# An antibody Fv against a Finegoldia HIRAN domain

The starting design was an antibody Fv set against a HIRAN domain-containing protein from Finegoldia. All structures and binding effects described here were predicted by computation, and none is an experimental finding.

Target: MADLTKKDDESLKNILIRNNRIENIPKSQGDIYLCECTLAHTTKIEKIEEVEASLKMGDKMIFYRELEDSSDHFAIRVETVNKIKLGYIPRQNNIVIARLMDAGKMIYGELSAKKLRGRWMRMNVKIFLHEI

Starting design: VH: QVQLQESGPGLVKPSETLSLTCSISGVPIFLLHFSWIRQSPGKGLEWIGYITTSGSTNYNPSLKSRLTISVDTSKNQFSLKITSVTAADTAVYYCASTGPGYYLGMFYWGQGTPVTVSS VL: EIVLTQSPATLSVSPGGRASLSCRASQSIGNYLSWYQQKPGQAPRLVIYGASRRHTDISPRFSGSRSGTDFNLTISRMQSGDFAVYFCQQGKNNLVTFGQGTKLEIK

Backbone model:
Amino acid sequence: MADLTKKDDESLKNILIRNNRIENIPKSQGDIYLCECTLAHTTKIEKIEEVEASLKMGDKMIFYRELEDSSDHFAIRVETVNKIKLGYIPRQNNIVIARLMDAGKMIYGELSAKKLRGRWMRMNVKIFLHEI
Amino acid sequence: QVQLQESGPGLVKPSETLSLTCSISGVPIFLLHFSWIRQSPGKGLEWIGYITTSGSTNYNPSLKSRLTISVDTSKNQFSLKITSVTAADTAVYYCASTGPGYYLGMFYWGQGTPVTVSS
Amino acid sequence: EIVLTQSPATLSVSPGGRASLSCRASQSIGNYLSWYQQKPGQAPRLVIYGASRRHTDISPRFSGSRSGTDFNLTISRMQSGDFAVYFCQQGKNNLVTFGQGTKLEIK
């Protein structure tokens, strides 16, 4: 378990280096930008037109580890603060984020783009780490 | 270190309103959902209800008609009011919250505040 | 309403022994069950969530399991700090209920 924490720290550094954000983010002043992704599995949003209308840029997105998804051990469910399920962090982005969450890091998202496309919604989410 | 702390009067007269506040520190509060839970002498734990930082609530159906849970995000506080109290409302009252990334289980608890309903 | 029934009400175990506590849900709740430890004068403390996942800093001597609607908490090599009251809790459909508790006491 101790080795997991060290592993997660190295992965965080790689994310920050790739996004060229470490040198530009003061460590004591707020949250660290990690990456941006397009949400997966957004075709199952109930009342999708009402949900789209209620979403605003900058809305906080809450991440939850999905405990029952046997096909993706690193699945991360994304909801609004009102517990409306929006979709998932895509597999290409979820391993590092999931491991950070499992190590107790406080990670969340902010809505950065939305577009309704019939029965699905394209949504981009910026992902942040809150340092205590 | 997420910290939750209950405050409010420890003695309430029958038929009046019980009013408690929970103060939250050490976390951006939108990451968590907050519950009130009580424990009567000789009884188990009873969930009262929860609130999100957007103000969405769910209440225990057996208490719903007498309950109000509110949040004040500017003060990092949420509150409980129970109207028309009786001796059956005598209990230790806890505020509690989920953990970041896990909406199962109450990861953080206040220390509890005893409330007695008595003339 | 989902009712959680814990058994036994009281369980006596010698130090170093093994305890097995049961919680039965009145209907399916998946893996959405948590276990709490409560010592006199203290708030409950989360031990297990998601039926089988240990909370941070909980000893591997604690183990949770599920079979259908039956859930168990097992504590091996009992230590003095393990003697307490244990509660199970579910939150399916955003309505939370607790079991009535099992008192785990020294034999």

Numbering runs sequentially along each chain. Binder residues carry VH or VL, and all others belong to the target.

VH made most of the contacts. Its CDR-H1 lay across the target's K60, I62, M106, Y108 and H130, while CDR-H2 met N82 and K83. CDR-H3 reached Y64, R65, K83, D102 and M106. VL touched L67, E68 and K83.

## Step 1: VH V27->W

VH V27, in CDR-H1, packed against M106. The predicted verdict on tryptophan was essentially unchanged binding, and valine stayed. The indole rested on H130 instead, while VH P28 took up M106, suggesting an exchange of contacts with little net gain.

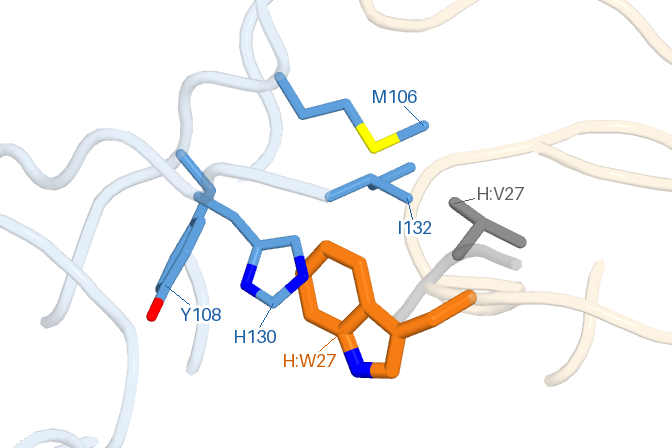
VH V27->W near M106, Y108 and H130, with the old side chain gray, the new one orange and target residues blue. These views use one predicted model apiece and draw its polar contacts as dashes; the text goes by what most predictions agree on, which may be fewer bonds.

## Step 2: VH P28->H

Next in the loop, VH P28 lay against H130. For this binder, histidine was predicted to hinder binding and was dropped. It kept that packing and hydrogen-bonded to D31 and H130, but the pose shifted. The new bonds may not have repaid that rearrangement.

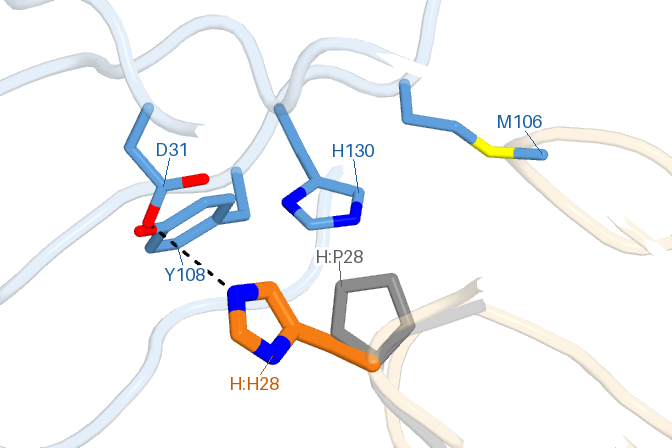
VH P28->H beside D31, M106, Y108 and H130.

## Step 3: VH F30->Y

VH F30, also in CDR-H1, covered K60, I62 and Y108. With tyrosine, modelled affinity stayed about level with the best design so far, and phenylalanine remained. The new ring packed only on K60. Contacts gained elsewhere, including VH H33 against Y64, may have compensated.

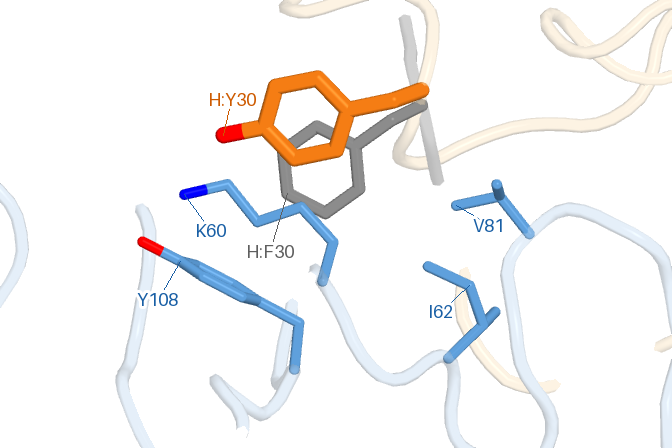
VH F30->Y among K60, I62, V81 and Y108.

## Step 4: VH V27->L

This substitution put leucine in place of the valine that leaned on M106. Swapped in, it boosted predicted binding and was carried forward.

Leucine itself only grazed M106. However, VH P28 gained packing on M106, VH S54 bonded to the V81 backbone, and VH S56 met K83, while VH H33 and VL N94 loosened from K83. The benefit may have been indirect, although the neutral tryptophan produced some of the same changes, so the contacts do not fully explain it.

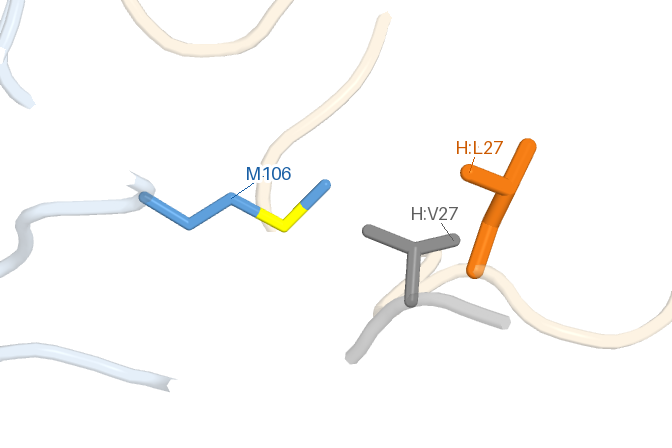
VH V27->L next to M106.

## Step 5: VH L31->F

VH L31, in CDR-H1, sat against M106 and Y108. The computed verdict on phenylalanine was reduced binding, so leucine stayed. The ring kept those partners and added I62, while VH S56 lost K83. A larger, stiffer side chain may have fitted this hydrophobic patch less comfortably despite touching more of it.

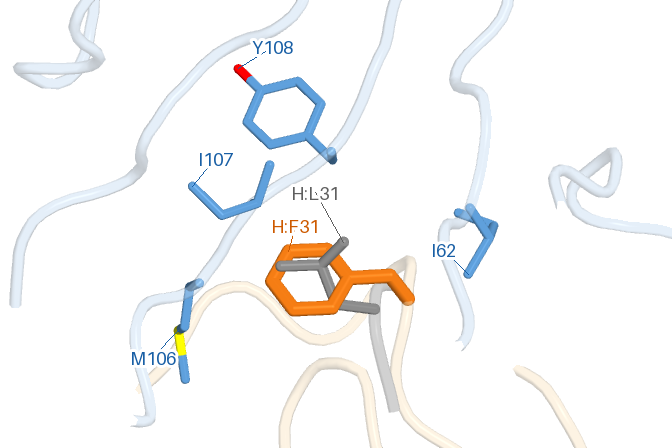
VH L31->F against I62, M106, I107 and Y108.

## Step 6: VL N94->E

VL N94, in CDR-L3, by now only brushed K83. Glutamate was predicted to help binding and joined the best design so far.

Direct contact with K83 remained faint in this model, but a carboxylate near a lysine plausibly supplied electrostatic attraction. Elsewhere, VH L32 gained packing on M106, while VH G101 lost its backbone bond to R65 and VH Y102 left R65 and L67.

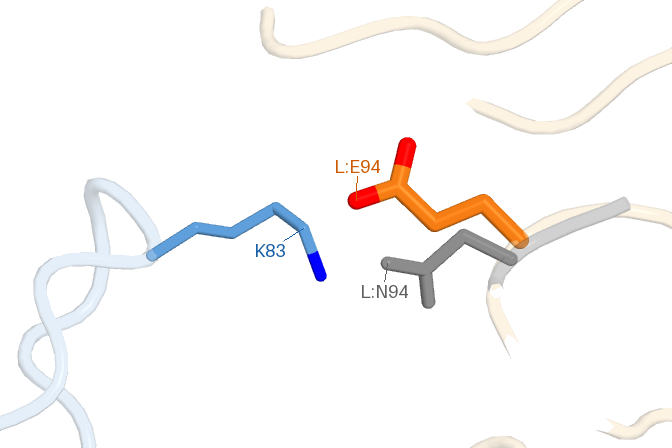
VL N94->E near K83.

## Step 7: VH P100->R

VH P100, in CDR-H3, nestled against G104, K105 and M106. With arginine, predicted affinity fell far below the best design so far, and proline was retained. Arginine merely skimmed F63, Y64, M101 and M106. It probably sacrificed a compact fit and proline's restraint on the loop, while bringing charge to a largely nonpolar spot.

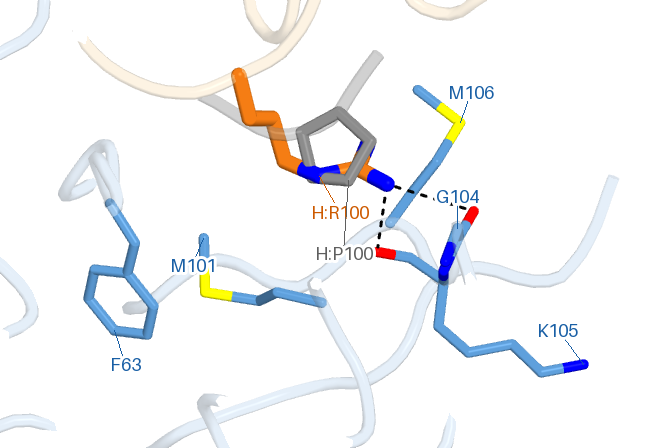
VH P100->R with F63, M101, G104, K105 and M106.

## Step 8: VL R53->N

VL R53, in CDR-L2, packed on D102 and formed a salt bridge with it, but also lay close to the positive R65. Swapping in asparagine boosted modelled binding, and the substitution was kept.

Asparagine scarcely reached D102, and a salt bridge between VL K92 and E68 also disappeared. Relief of repulsion from R65 may have outweighed these losses, since exposed salt bridges often contribute little.

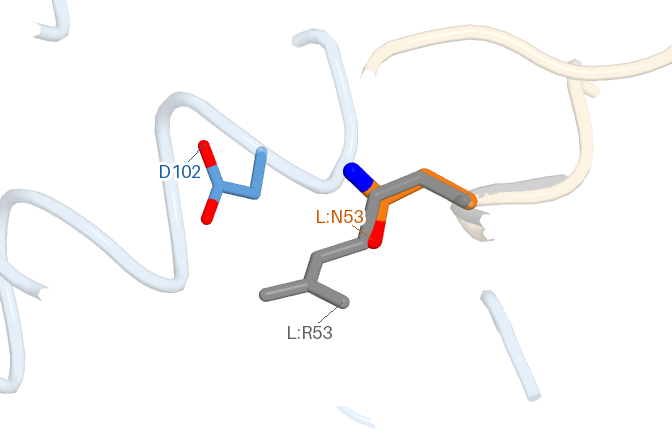
VL R53->N near D102.

## Step 9: VH P100->R

Arginine was tried here again, now with VL N53 present and the proline still against G104, K105 and M106. The predicted verdict was reduced binding, and proline stayed. Arginine only glanced off M101 and M106, again suggesting that it could not replace proline's close fit.

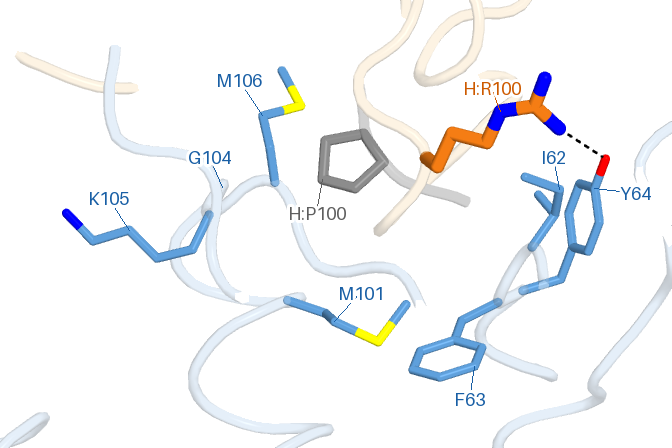
VH P100->R amid Y64, M101, G104, K105 and M106.

## Step 10: VH Y103->F

VH Y103, in CDR-H3, rested on R65. Removing its hydroxyl was roughly binding-neutral in the prediction, and tyrosine remained. Phenylalanine made no lasting target contact, which suggests that the packing on R65 contributed little.

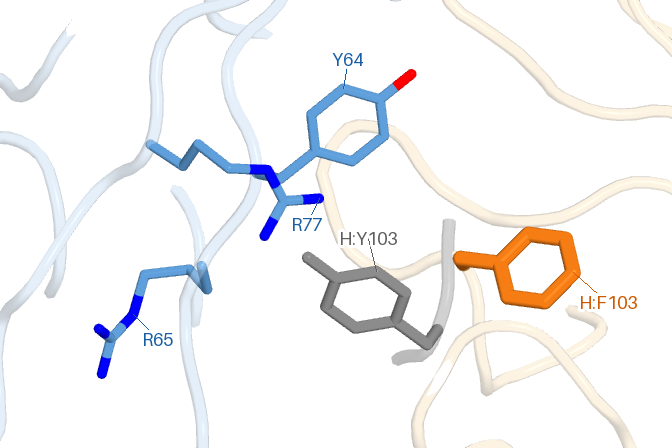
VH Y103->F near Y64, R65 and R77.

## Step 11: VH F30->W

VH F30 still spanned K60, I62 and Y108. Tryptophan left computed affinity near that of the best design so far and was not adopted. It packed on the same residues. As with tyrosine, the site seemed to accept another aromatic ring without rewarding extra size.

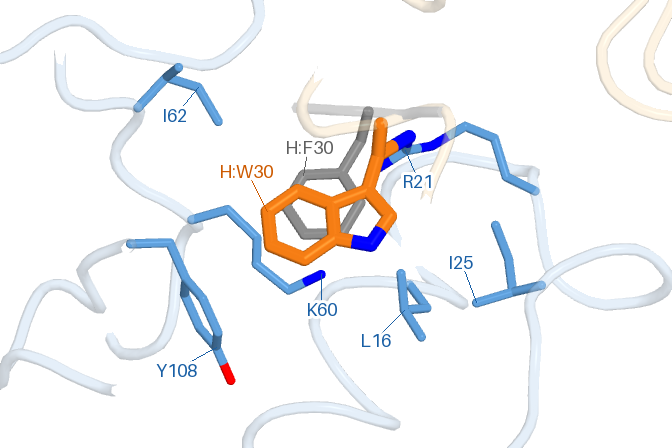
VH F30->W with K60, I62 and Y108, the old binder laid onto the new pose.

## Step 12: VH L32->N

VH L32, in CDR-H1, had packed on M106 since step 6. Asparagine impaired predicted binding and was discarded. It held no steady contact with the target, probably because a short polar amide was a poor partner for methionine's nonpolar side chain.

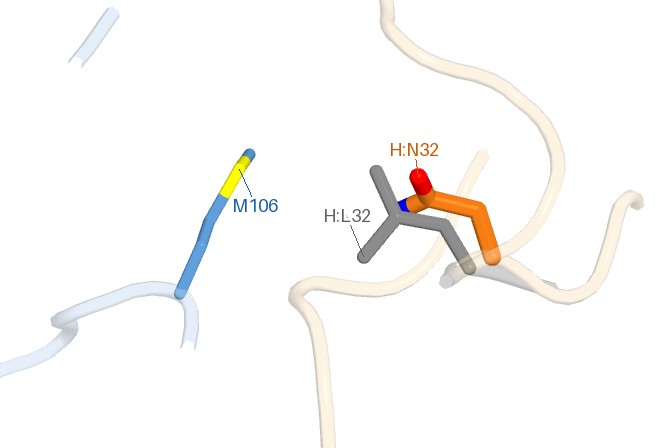
VH L32->N beside M106.

## Step 13: VH G101->A

VH G101, in CDR-H3, lightly touched F63, Y64 and R65. The modelled verdict on alanine was little change in binding, so glycine stayed. Alanine packed on M101, so there was apparently room for a methyl group but little to gain from it.

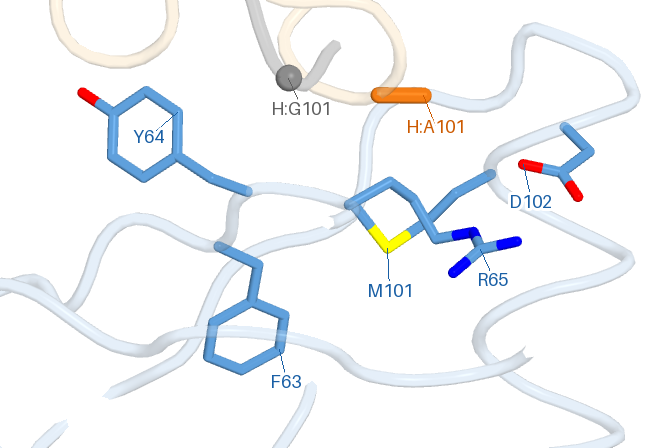
VH G101->A near F63, Y64, R65, M101 and D102.

## Step 14: VH P28->H

Histidine returned to this position, where proline now contacted both M106 and H130. This time it was predicted to be about binding-neutral, and proline remained. Histidine again hydrogen-bonded to D31 and H130, and packed on M106, Y108 and H130. The altered background may have accommodated it better than in step 2, but in neither case did added hydrogen bonds bring a predicted gain.

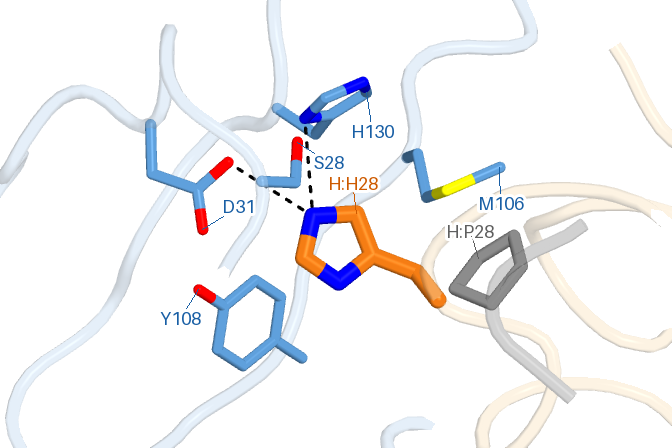
VH P28->H with D31, M106, Y108 and H130, the old binder laid onto the new pose.

## Step 15: VL Y32->M

VL Y32, in CDR-L1, lay along E66, L67 and E68, hydrogen-bonding to E68 and the L67 backbone. With methionine, expected affinity dropped below the best design so far, and tyrosine stayed.

Methionine still packed on L67 and E68 but lost E66 and the hydrogen bonds. Contacts around VH H33 and VH Y102 also rearranged. This acidic loop probably suited tyrosine's combination of a flat ring and a hydroxyl.

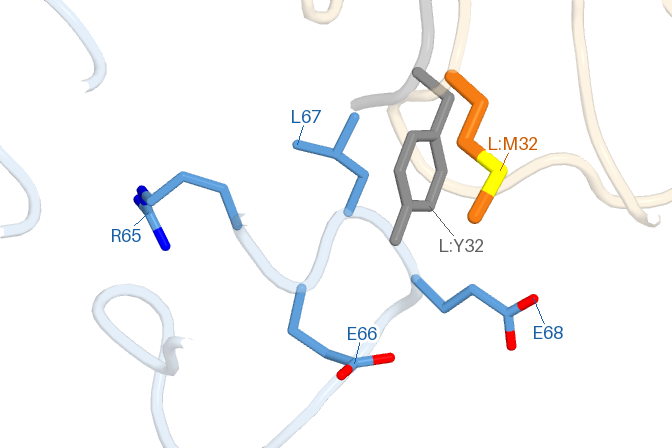
VL Y32->M along R65, E66, L67 and E68.

## The resulting design

The best design overall carried VH V27->L, VL N94->E and VL R53->N. It was predicted to bind far better than the start, with a confidently modelled interface in which VL E94 formed a salt bridge with K83.

Final design: VH: QVQLQESGPGLVKPSETLSLTCSISGLPIFLLHFSWIRQSPGKGLEWIGYITTSGSTNYNPSLKSRLTISVDTSKNQFSLKITSVTAADTAVYYCASTGPGYYLGMFYWGQGTPVTVSS VL: EIVLTQSPATLSVSPGGRASLSCRASQSIGNYLSWYQQKPGQAPRLVIYGASNRHTDISPRFSGSRSGTDFNLTISRMQSGDFAVYFCQQGKNELVTFGQGTKLEIK

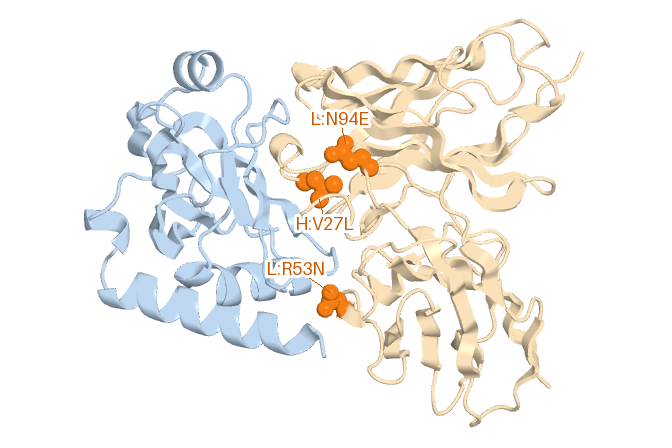
The final complex, with the target pale blue, the binder pale orange and side chains that differ from the start as orange spheres.

## What this target wants from a binder

The predictions favored nonpolar packing around M106, with leucines at VH 31 and VH 32 and proline at VH 100. Leucine was preferred at VH 27, perhaps indirectly, and proline at VH 28 was not bettered. Every aromatic tried at VH 30, beside K60, I62 and Y108, served about equally.

On the polar side, the models favored tyrosine at VL 32 for the E66 to E68 loop, glutamate at VL 94 facing K83, and neutral asparagine at VL 53 near R65 and D102. VH 101 tolerated alanine, and VH 103 tolerated phenylalanine.

The predictions argued against arginine at VH 100 or VL 53, phenylalanine at VH 31, asparagine at VH 32 and methionine at VL 32. Extra contacts alone were a poor guide to predicted binding.